# Shaping a minibinder for an HNH endonuclease

A phenylalanine sits on a loop of this Vibrionaceae HNH endonuclease, beside a patch of aliphatic side chains rimmed with polar and charged groups. That surface is the site for an 83-residue helical minibinder.

Target sequence: MSNVVQFSMFSGSKKSNTTPPKKSLSPKASREQAALKQDNRCYFCGMHKEPKELNWLDKIGFKAKAHVICSTCNSAAKSRSMDELRIILALKAMDFRTIKIQQYLELREKGVQIDGVRDYKFYFETVE

Starting binder: PSEEYKKALEDFKKALYANKSKLSKKDFGFSEAFLQLAKKDPKYAKNEKIVEYFAEADPEKMGEIKEAYDNLLNVYLEDEKRQ

The two are predicted to dock like this:
């Protein structure tokens, strides 16, 4: 027996009193709740954004509708592996945006290391 | 970085682009990436692997670039001594 309020009368304004049913969040509210859980930071680069500026992460290897990323990371992640995305974000963080990923790979092939790139961590790697 | 270092780096850039048509994609790509590294952080001028790369570079295709690099490295080392 549910001594829990049996709330078949959850729609409030036209029906009875009881506790309104908990409804699933709207798509926007759900995304914004996910953003809040990430401290309003992009899951990949960690950049702080207003919740409305964060998009669902939709990439193979990640649970759908679980995490949010900024539009920059969303665009960069298309058609790129996580290794490539790591390199791109690391170079951006080091303010080496003029170094293309292929040029970086050529440096690395010769043994030249860029310390900030080698040690770069995605935001989700720092909080988990 | 010193004004001498900035001049040497500009000279390296000019030597690199003046010889672009003679370089493989890899050699141009490496050298241009080095230019960007050395512009941001002069310590890359003395990076062991970069020193080795330019020392081993083909003098026929990269001689002017090697000379500009050697000058850049010397300027960096002189600046480092004064610190």
């Amino acid at each position: 027996m549910s001594n829990v309020v049996q709330f078949s009368m959850f729609s409030g304004s036209k029906k009875s009193n009881t506790t309104p049913p908990k409804k699933s969040l709207s798509p926007k509210a759900s995304r914004e709740q996910a953003a809040l859980k990430q401290d309003n930071r992009c899951y990949f680069c960690g950049m702080h954004k207003e919740p409305k500026e964060l998009n669902w992460l939709d990439k193979i290897g990640f649970k759908a509708k679980a995490h949010v990323i900024c539009s920059t990371c969303n665009s960069a992640a298309k058609s790129r592996s996580m290794d490539e995305l790591r390199i791109i974000l690391a170079l951006k963080a080091m303010d080496f945006r003029t170094i293309k990923i292929q040029q970086y790979l050529e440096l690395r092939e010769k043994g030249v290391q860029i310390d900030g790139v080698r040690d770069y961590k995605f935001y989700f790697e720092t909080v988990e | 970085p010193s004004e001498e270092y900035k001049k040497a780096l500009e000279d390296f850039k000019k030597a690199l682009y003046a010889n672009k048509s003679k370089l493989s994609k890899k050699d141009f790509g490496f050298s241009e990436a080095f230019l960007q590294l050395a512009k941001k952080d002069p310590k890359y001028a003395k990076n062991e692997k970069i020193v080795e790369y330019f020392a081993e570079a083909d003098p026929e295709k990269m001689g002017e670039i090697k000379e500009a690099y050697d000058n850049l490295l010397n300027v960096y080392l002189e600046d480092e001594k004064r610190q």

All structures and binding effects here are model predictions, so experiments could tell a different story.

The binder's second helix lays F30, A33 and L37 against target L107, with L37 also reaching that phenylalanine, F96. Helix 4 meets target K110, G111 and V112. Throughout, residues numbered 94 and above are the target's, and lower numbers are the binder's. Each candidate is built on the template, the best design so far.

## 1. D41R

Loop residue D41 has no steady contact with the target. What does arginine do there?

Prediction: The candidate is a better predicted binder and becomes the template. R41 hydrogen-bonds to the M94 backbone and rests against F96, probably because its longer side chain spans a gap that aspartate cannot.

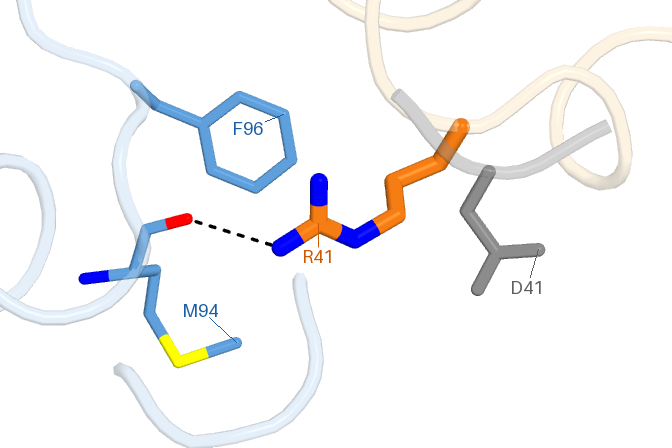
D41R near target M94 and F96, with the old side chain in gray, the new one in orange and target residues in blue. Only one of the repeated predictions is pictured each time, with dashes for its possible hydrogen bonds; some don't hold up in repeat predictions, and the text doesn't count them.

## 2. A33L, R41M, K49R

A33 lies against Q103 and L107, R41 engages M94 and F96, and K49 on helix 4 meets G111 and V112. What if all three change?

Prediction: This candidate underperforms badly in silico. It has no reliable pose, so contacts cannot explain why, though crowding at 33 and the loss of arginine's hydrogen-bond donors are plausible causes.

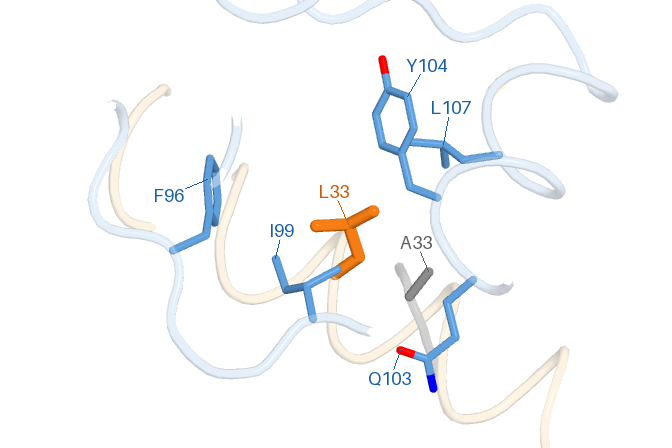
A33L among target F96, I99, Q103, Y104 and L107.

## 3. E32H, A33Y, K43E

E32 hydrogen-bonds to Q103, A33 touches Q103 and L107, and K43 on helix 3 forms a salt bridge with D115. How do two rings and a charge reversal fare?

Prediction: They make a far poorer predicted binder, whose placement is uncertain. Tyrosine may be too large, and E43 may repel D115.

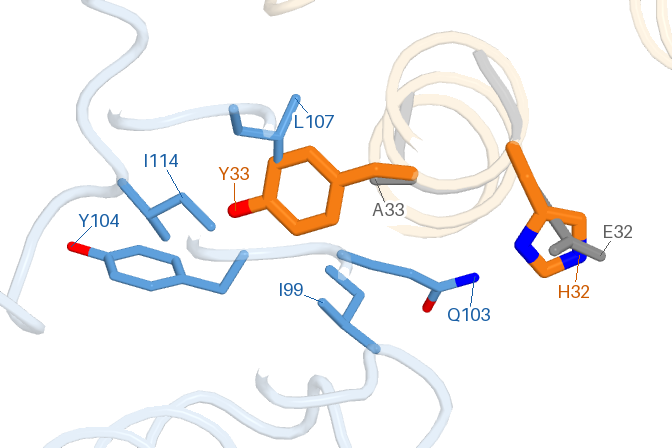
A33Y and E32H laid onto the template's pose, with target I99, Q103, Y104, L107 and I114.

## 4. K49W

K49 lies along the target loop at G111 and V112. Does tryptophan suit that spot?

Prediction: In silico, it underperforms by a wide margin. W49 keeps both contacts and hydrogen-bonds to the G111 backbone, while Y44 gains a bond to the Q113 backbone. However, R41 loses its bond to M94. The bulky ring may shift the binder, but the contacts hardly explain so large a drop.

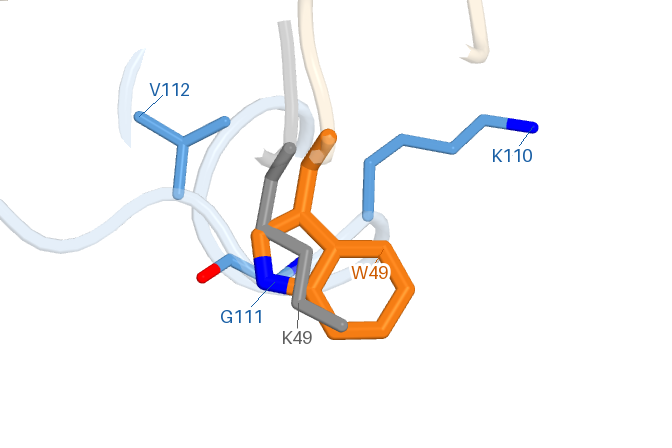
K49W beside target K110, G111 and V112.

## 5. A33I, R41Y

A33 faces Q103 and L107, while R41 holds the M94 backbone and touches F96. What comes of making both more hydrophobic?

Prediction: The result is a much poorer predicted binder. I33 adds contact with I99, and Y41 meets M94 and F96 without the hydrogen bond. Q36 and Y44 gain contacts, but K26 loses its salt bridge to E109 and F30 leaves V112, suggesting that helix 2 sits differently.

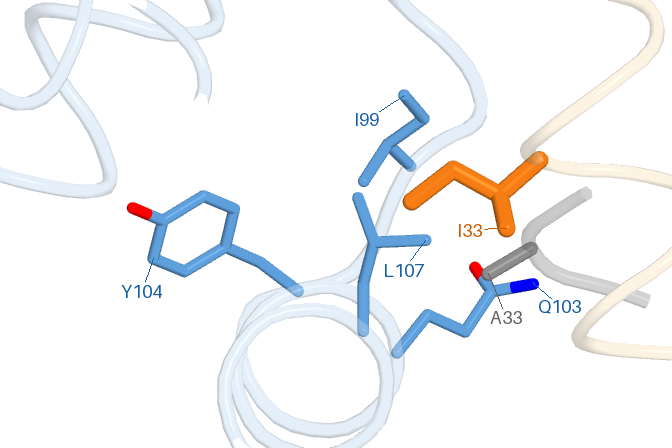
A33I with target I99, Q103, Y104 and L107.

## 6. S21A, Y53F, M62F

Y53 on helix 4 leans on K110, whereas S21 on helix 1 and M62 on helix 5 have no steady target partners. Does substituting them matter?

Prediction: Computed binding is about the same, and the template stays. F53 still meets K110, so the ring probably matters more than its hydroxyl. A21 and F62 make no lasting contact, and E32 loses its bond to Q103.

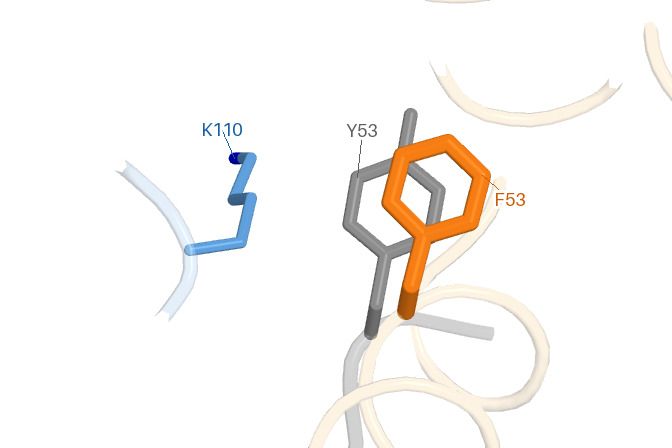
Y53F next to target K110.

## 7. F30L, E32Q

F30 nestles among E106, L107, K110 and V112, and E32 bonds to Q103. What do a smaller hydrophobe and a neutral amide do?

Prediction: The pair underperforms in silico. Q32 keeps the hydrogen bond, but L30 no longer reaches V112. Reduced filling of this patch is the likely cost, despite contacts gained by K40 and Y44.

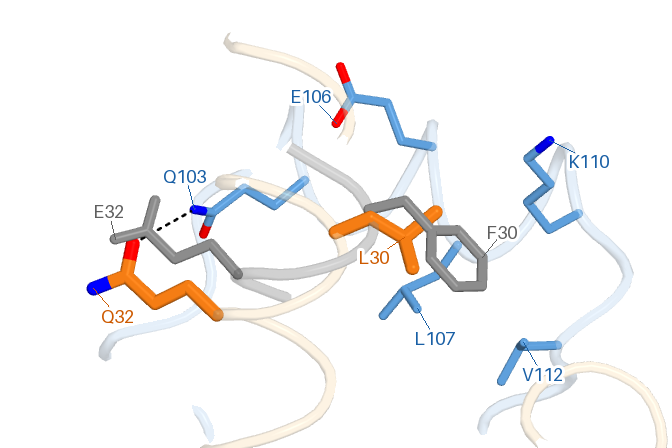
F30L and E32Q with target Q103, E106, L107, K110 and V112.

## 8. F34L, K43Y

F34 on helix 2 only grazes L107, and K43 pairs with D115. How do leucine and tyrosine compare?

Prediction: This candidate outperforms the template in silico, and both substitutions carry forward. Y43 hydrogen-bonds to D115, L34 has no steady contact, and A33 loses its packing against Q103. These changes do not clearly explain the gain, and neither substitution can be credited alone.

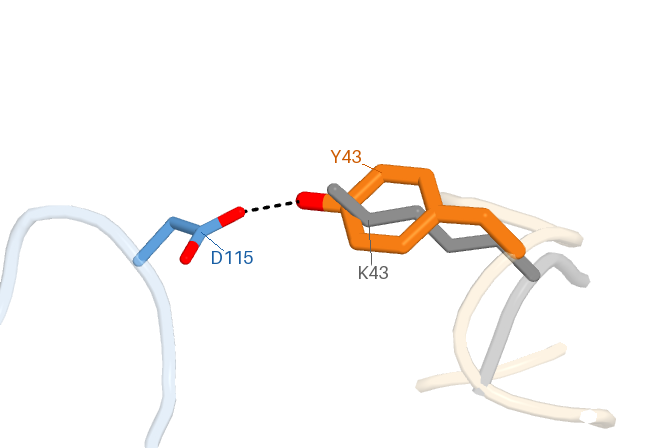
K43Y beside target D115.

## 9. Q36E, R41Q

Q36 on helix 2 bonds to T98 and touches I99, while R41 reaches M94 and F96. What happens with glutamate and glutamine in their places?

Prediction: A far poorer predicted binder results. E36 retains both partners, but Q41 has none, and Y44 loses its hold on I114 and the D115 backbone. Glutamine may be too short at 41, and a more negative binder may suit the acidic D95 and D115 less well.

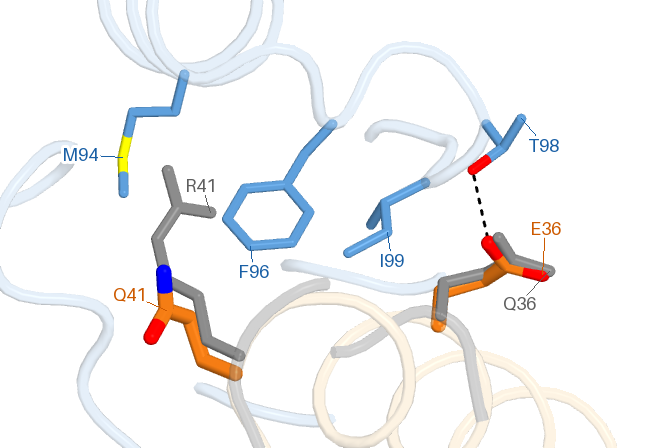
Q36E and R41Q with target M94, F96, T98 and I99.

## 10. R41Y, K49F

R41 contacts M94 and F96, and K49 contacts G111 and V112. Can aromatic rings do these jobs?

Prediction: The candidate underperforms severely in silico, with no dependable pose to inspect. Earlier candidates with a ring at either position also fell far behind, which suggests that both sites prefer their flexible, charged residues.

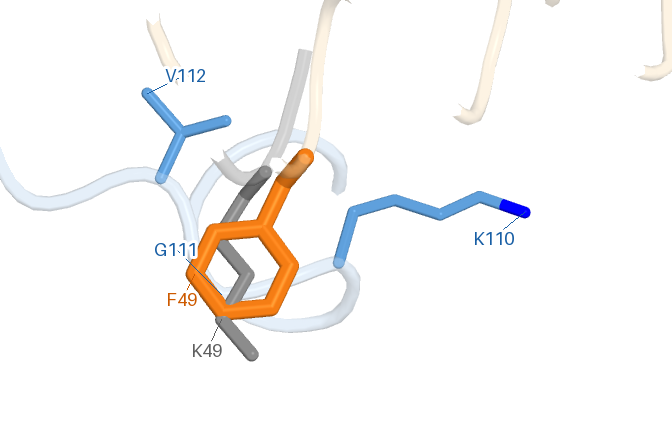
K49F near target K110, G111 and V112.

## 11. G29E, R41G, A55K

G29 on helix 2 brushes Q103 and E106, R41 engages M94 and F96, and A55 on helix 4 has no steady contact. What is the net effect of adding a side chain, removing another and lengthening the third?

Prediction: It is a poorer predicted binder. E29 takes over the Q103 hydrogen bond from E32, and K26 gains a salt bridge to E106, but G41 and K55 hold nothing. Losing arginine plausibly outweighs the additions.

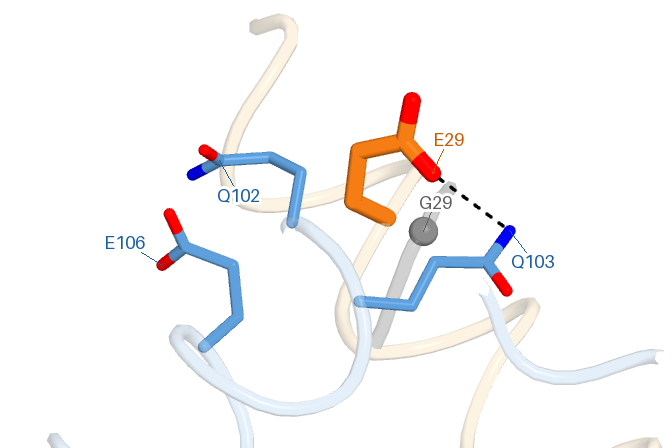
G29E with target Q102, Q103 and E106.

## 12. Y44F, I65L

Y44 on helix 3 rests on I114 and hydrogen-bonds to the D115 backbone. I65 on helix 5 lacks a target partner. How do two conservative substitutions play out?

Prediction: Together they underperform heavily in silico. F44 only skims V112, Q113 and I114, and Y43 loses its bond to D115. The missing hydroxyl may have steadied helix 3 against this loop, though L65 could also act through the binder's fold.

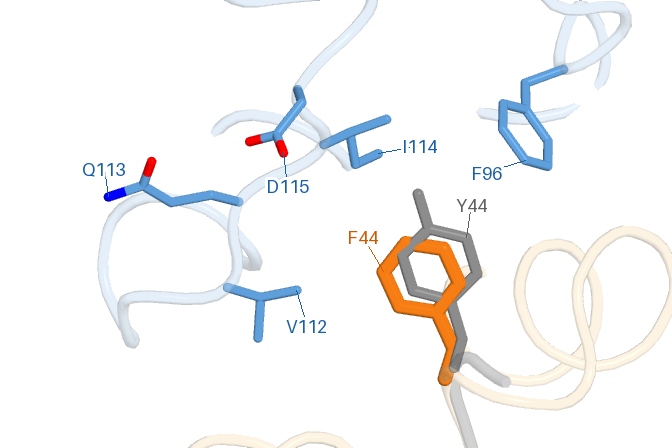
Y44F among target F96, V112, Q113, I114 and D115.

## 13. A33G

The methyl group of A33 touches L107. What if it is removed?

Prediction: The two designs are roughly level in silico, so the template keeps alanine. G33 makes only faint contact with Q103 and L107, suggesting that the methyl contributes little overall.

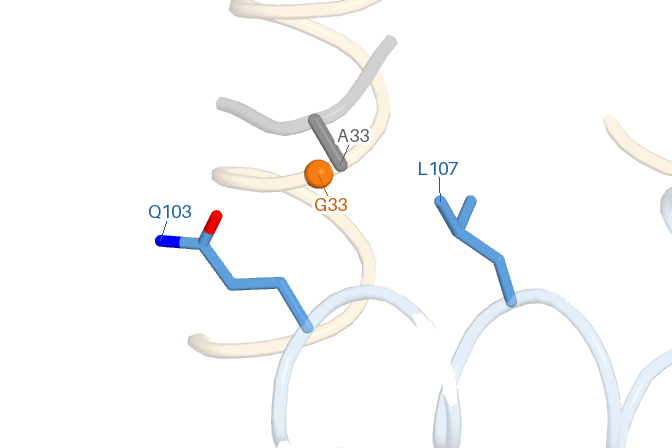
A33G facing target Q103 and L107.

## 14. G29N, A33G, L34F

G29 lightly touches Q103 and E106, A33 meets L107, and L34 has no steady contact. How does this trio of helix 2 substitutions fare?

Prediction: It yields a better predicted binder, which becomes the template. N29 lies against Q102, Q103 and E106, and E32 adds packing with Q103. G33 and the restored F34 only graze the target. Since A33G alone changes little, an amide fitting the polar rim is an attractive explanation, but G29N is not tested alone.

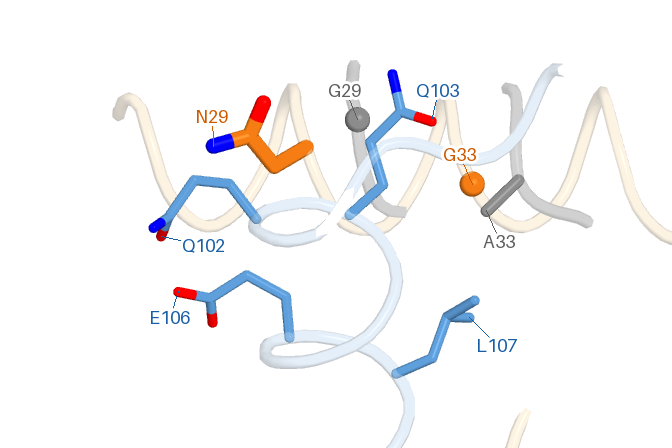
G29N and A33G with target Q102, Q103, E106 and L107.

## 15. K26R, G33M, R41N

K26 on helix 2 touches E106 and pairs with E109. G33 skims I99, Q103 and L107, and R41 holds M94 and F96. What follows from replacing all three?

Prediction: This is a much poorer predicted binder, and its pose is unresolved. Methionine may crowd position 33, while asparagine probably lacks the reach needed at 41.

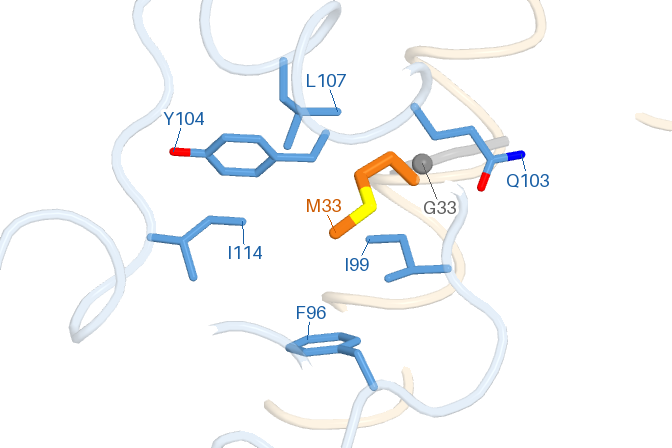
G33M among target F96, I99, Q103, Y104, L107 and I114.

## 16. Q36Y, K40F, Y44W

Q36 bonds to T98 and touches I99. K40 on helix 2 lies on F96 and forms a salt bridge with D95, while Y44 now only brushes F96 and Q113 through D115. What does more aromatic surface do?

Prediction: The candidate greatly underperforms in silico. All three rings find contacts, W44 with V112 and I114. But the T98 hydrogen bond and D95 salt bridge vanish, and R41 releases M94 and F96. The added packing apparently cannot replace those interactions.

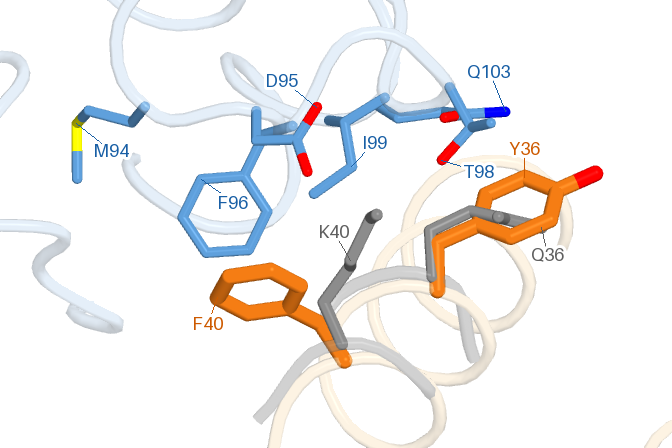
Q36Y and K40F with target M94, D95, F96, T98, I99 and Q103.

## What this target wants

Candidate 14 is the best design and a far better predicted binder than the start, from which it differs by G29N, A33G, D41R and K43Y.

Final binder: PSEEYKKALEDFKKALYANKSKLSKKDFNFSEGFLQLAKKRPYYAKNEKIVEYFAEADPEKMGEIKEAYDNLLNVYLEDEKRQ

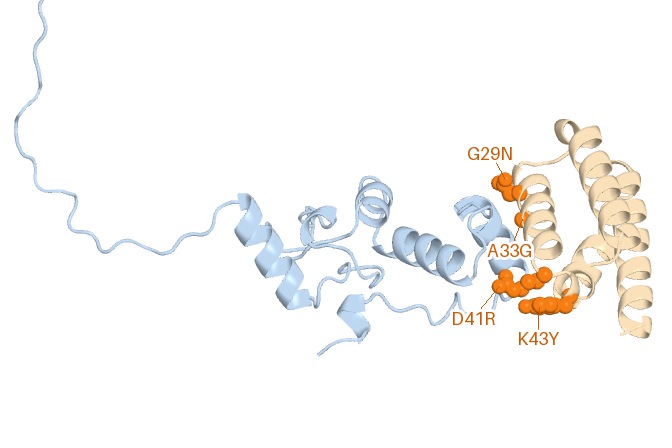
The final complex, with the target in pale blue, the binder in pale orange and side chains that differ from the start as orange spheres.

The predictions favor a hydrophobic center on helix 2, with F30 spanning L107 and V112, and L37 covering F96, I99, L107 and I114. Between them, position 33 does best as glycine or alanine. Every larger residue tried there belongs to a far poorer predicted binder, though always alongside other substitutions. Helix 4 adds I50 against V112 and an aromatic ring at 53 against K110.

Around that center, the predictions favor polar side chains with the reach to meet their partners. R41, bonded to the M94 backbone and resting on F96, has the clearest support. K26 and K40 pair with E109 and D95, Q36 bonds to T98, and N29 and E32 meet the rim around Q103. Tyrosine at 44 and lysine at 49 also seem worth keeping.

The things to avoid, on these predictions, are bulk at 33, any replacement for R41, rings at 49, and trading the polar links at 36 and 40 for aromatic surface.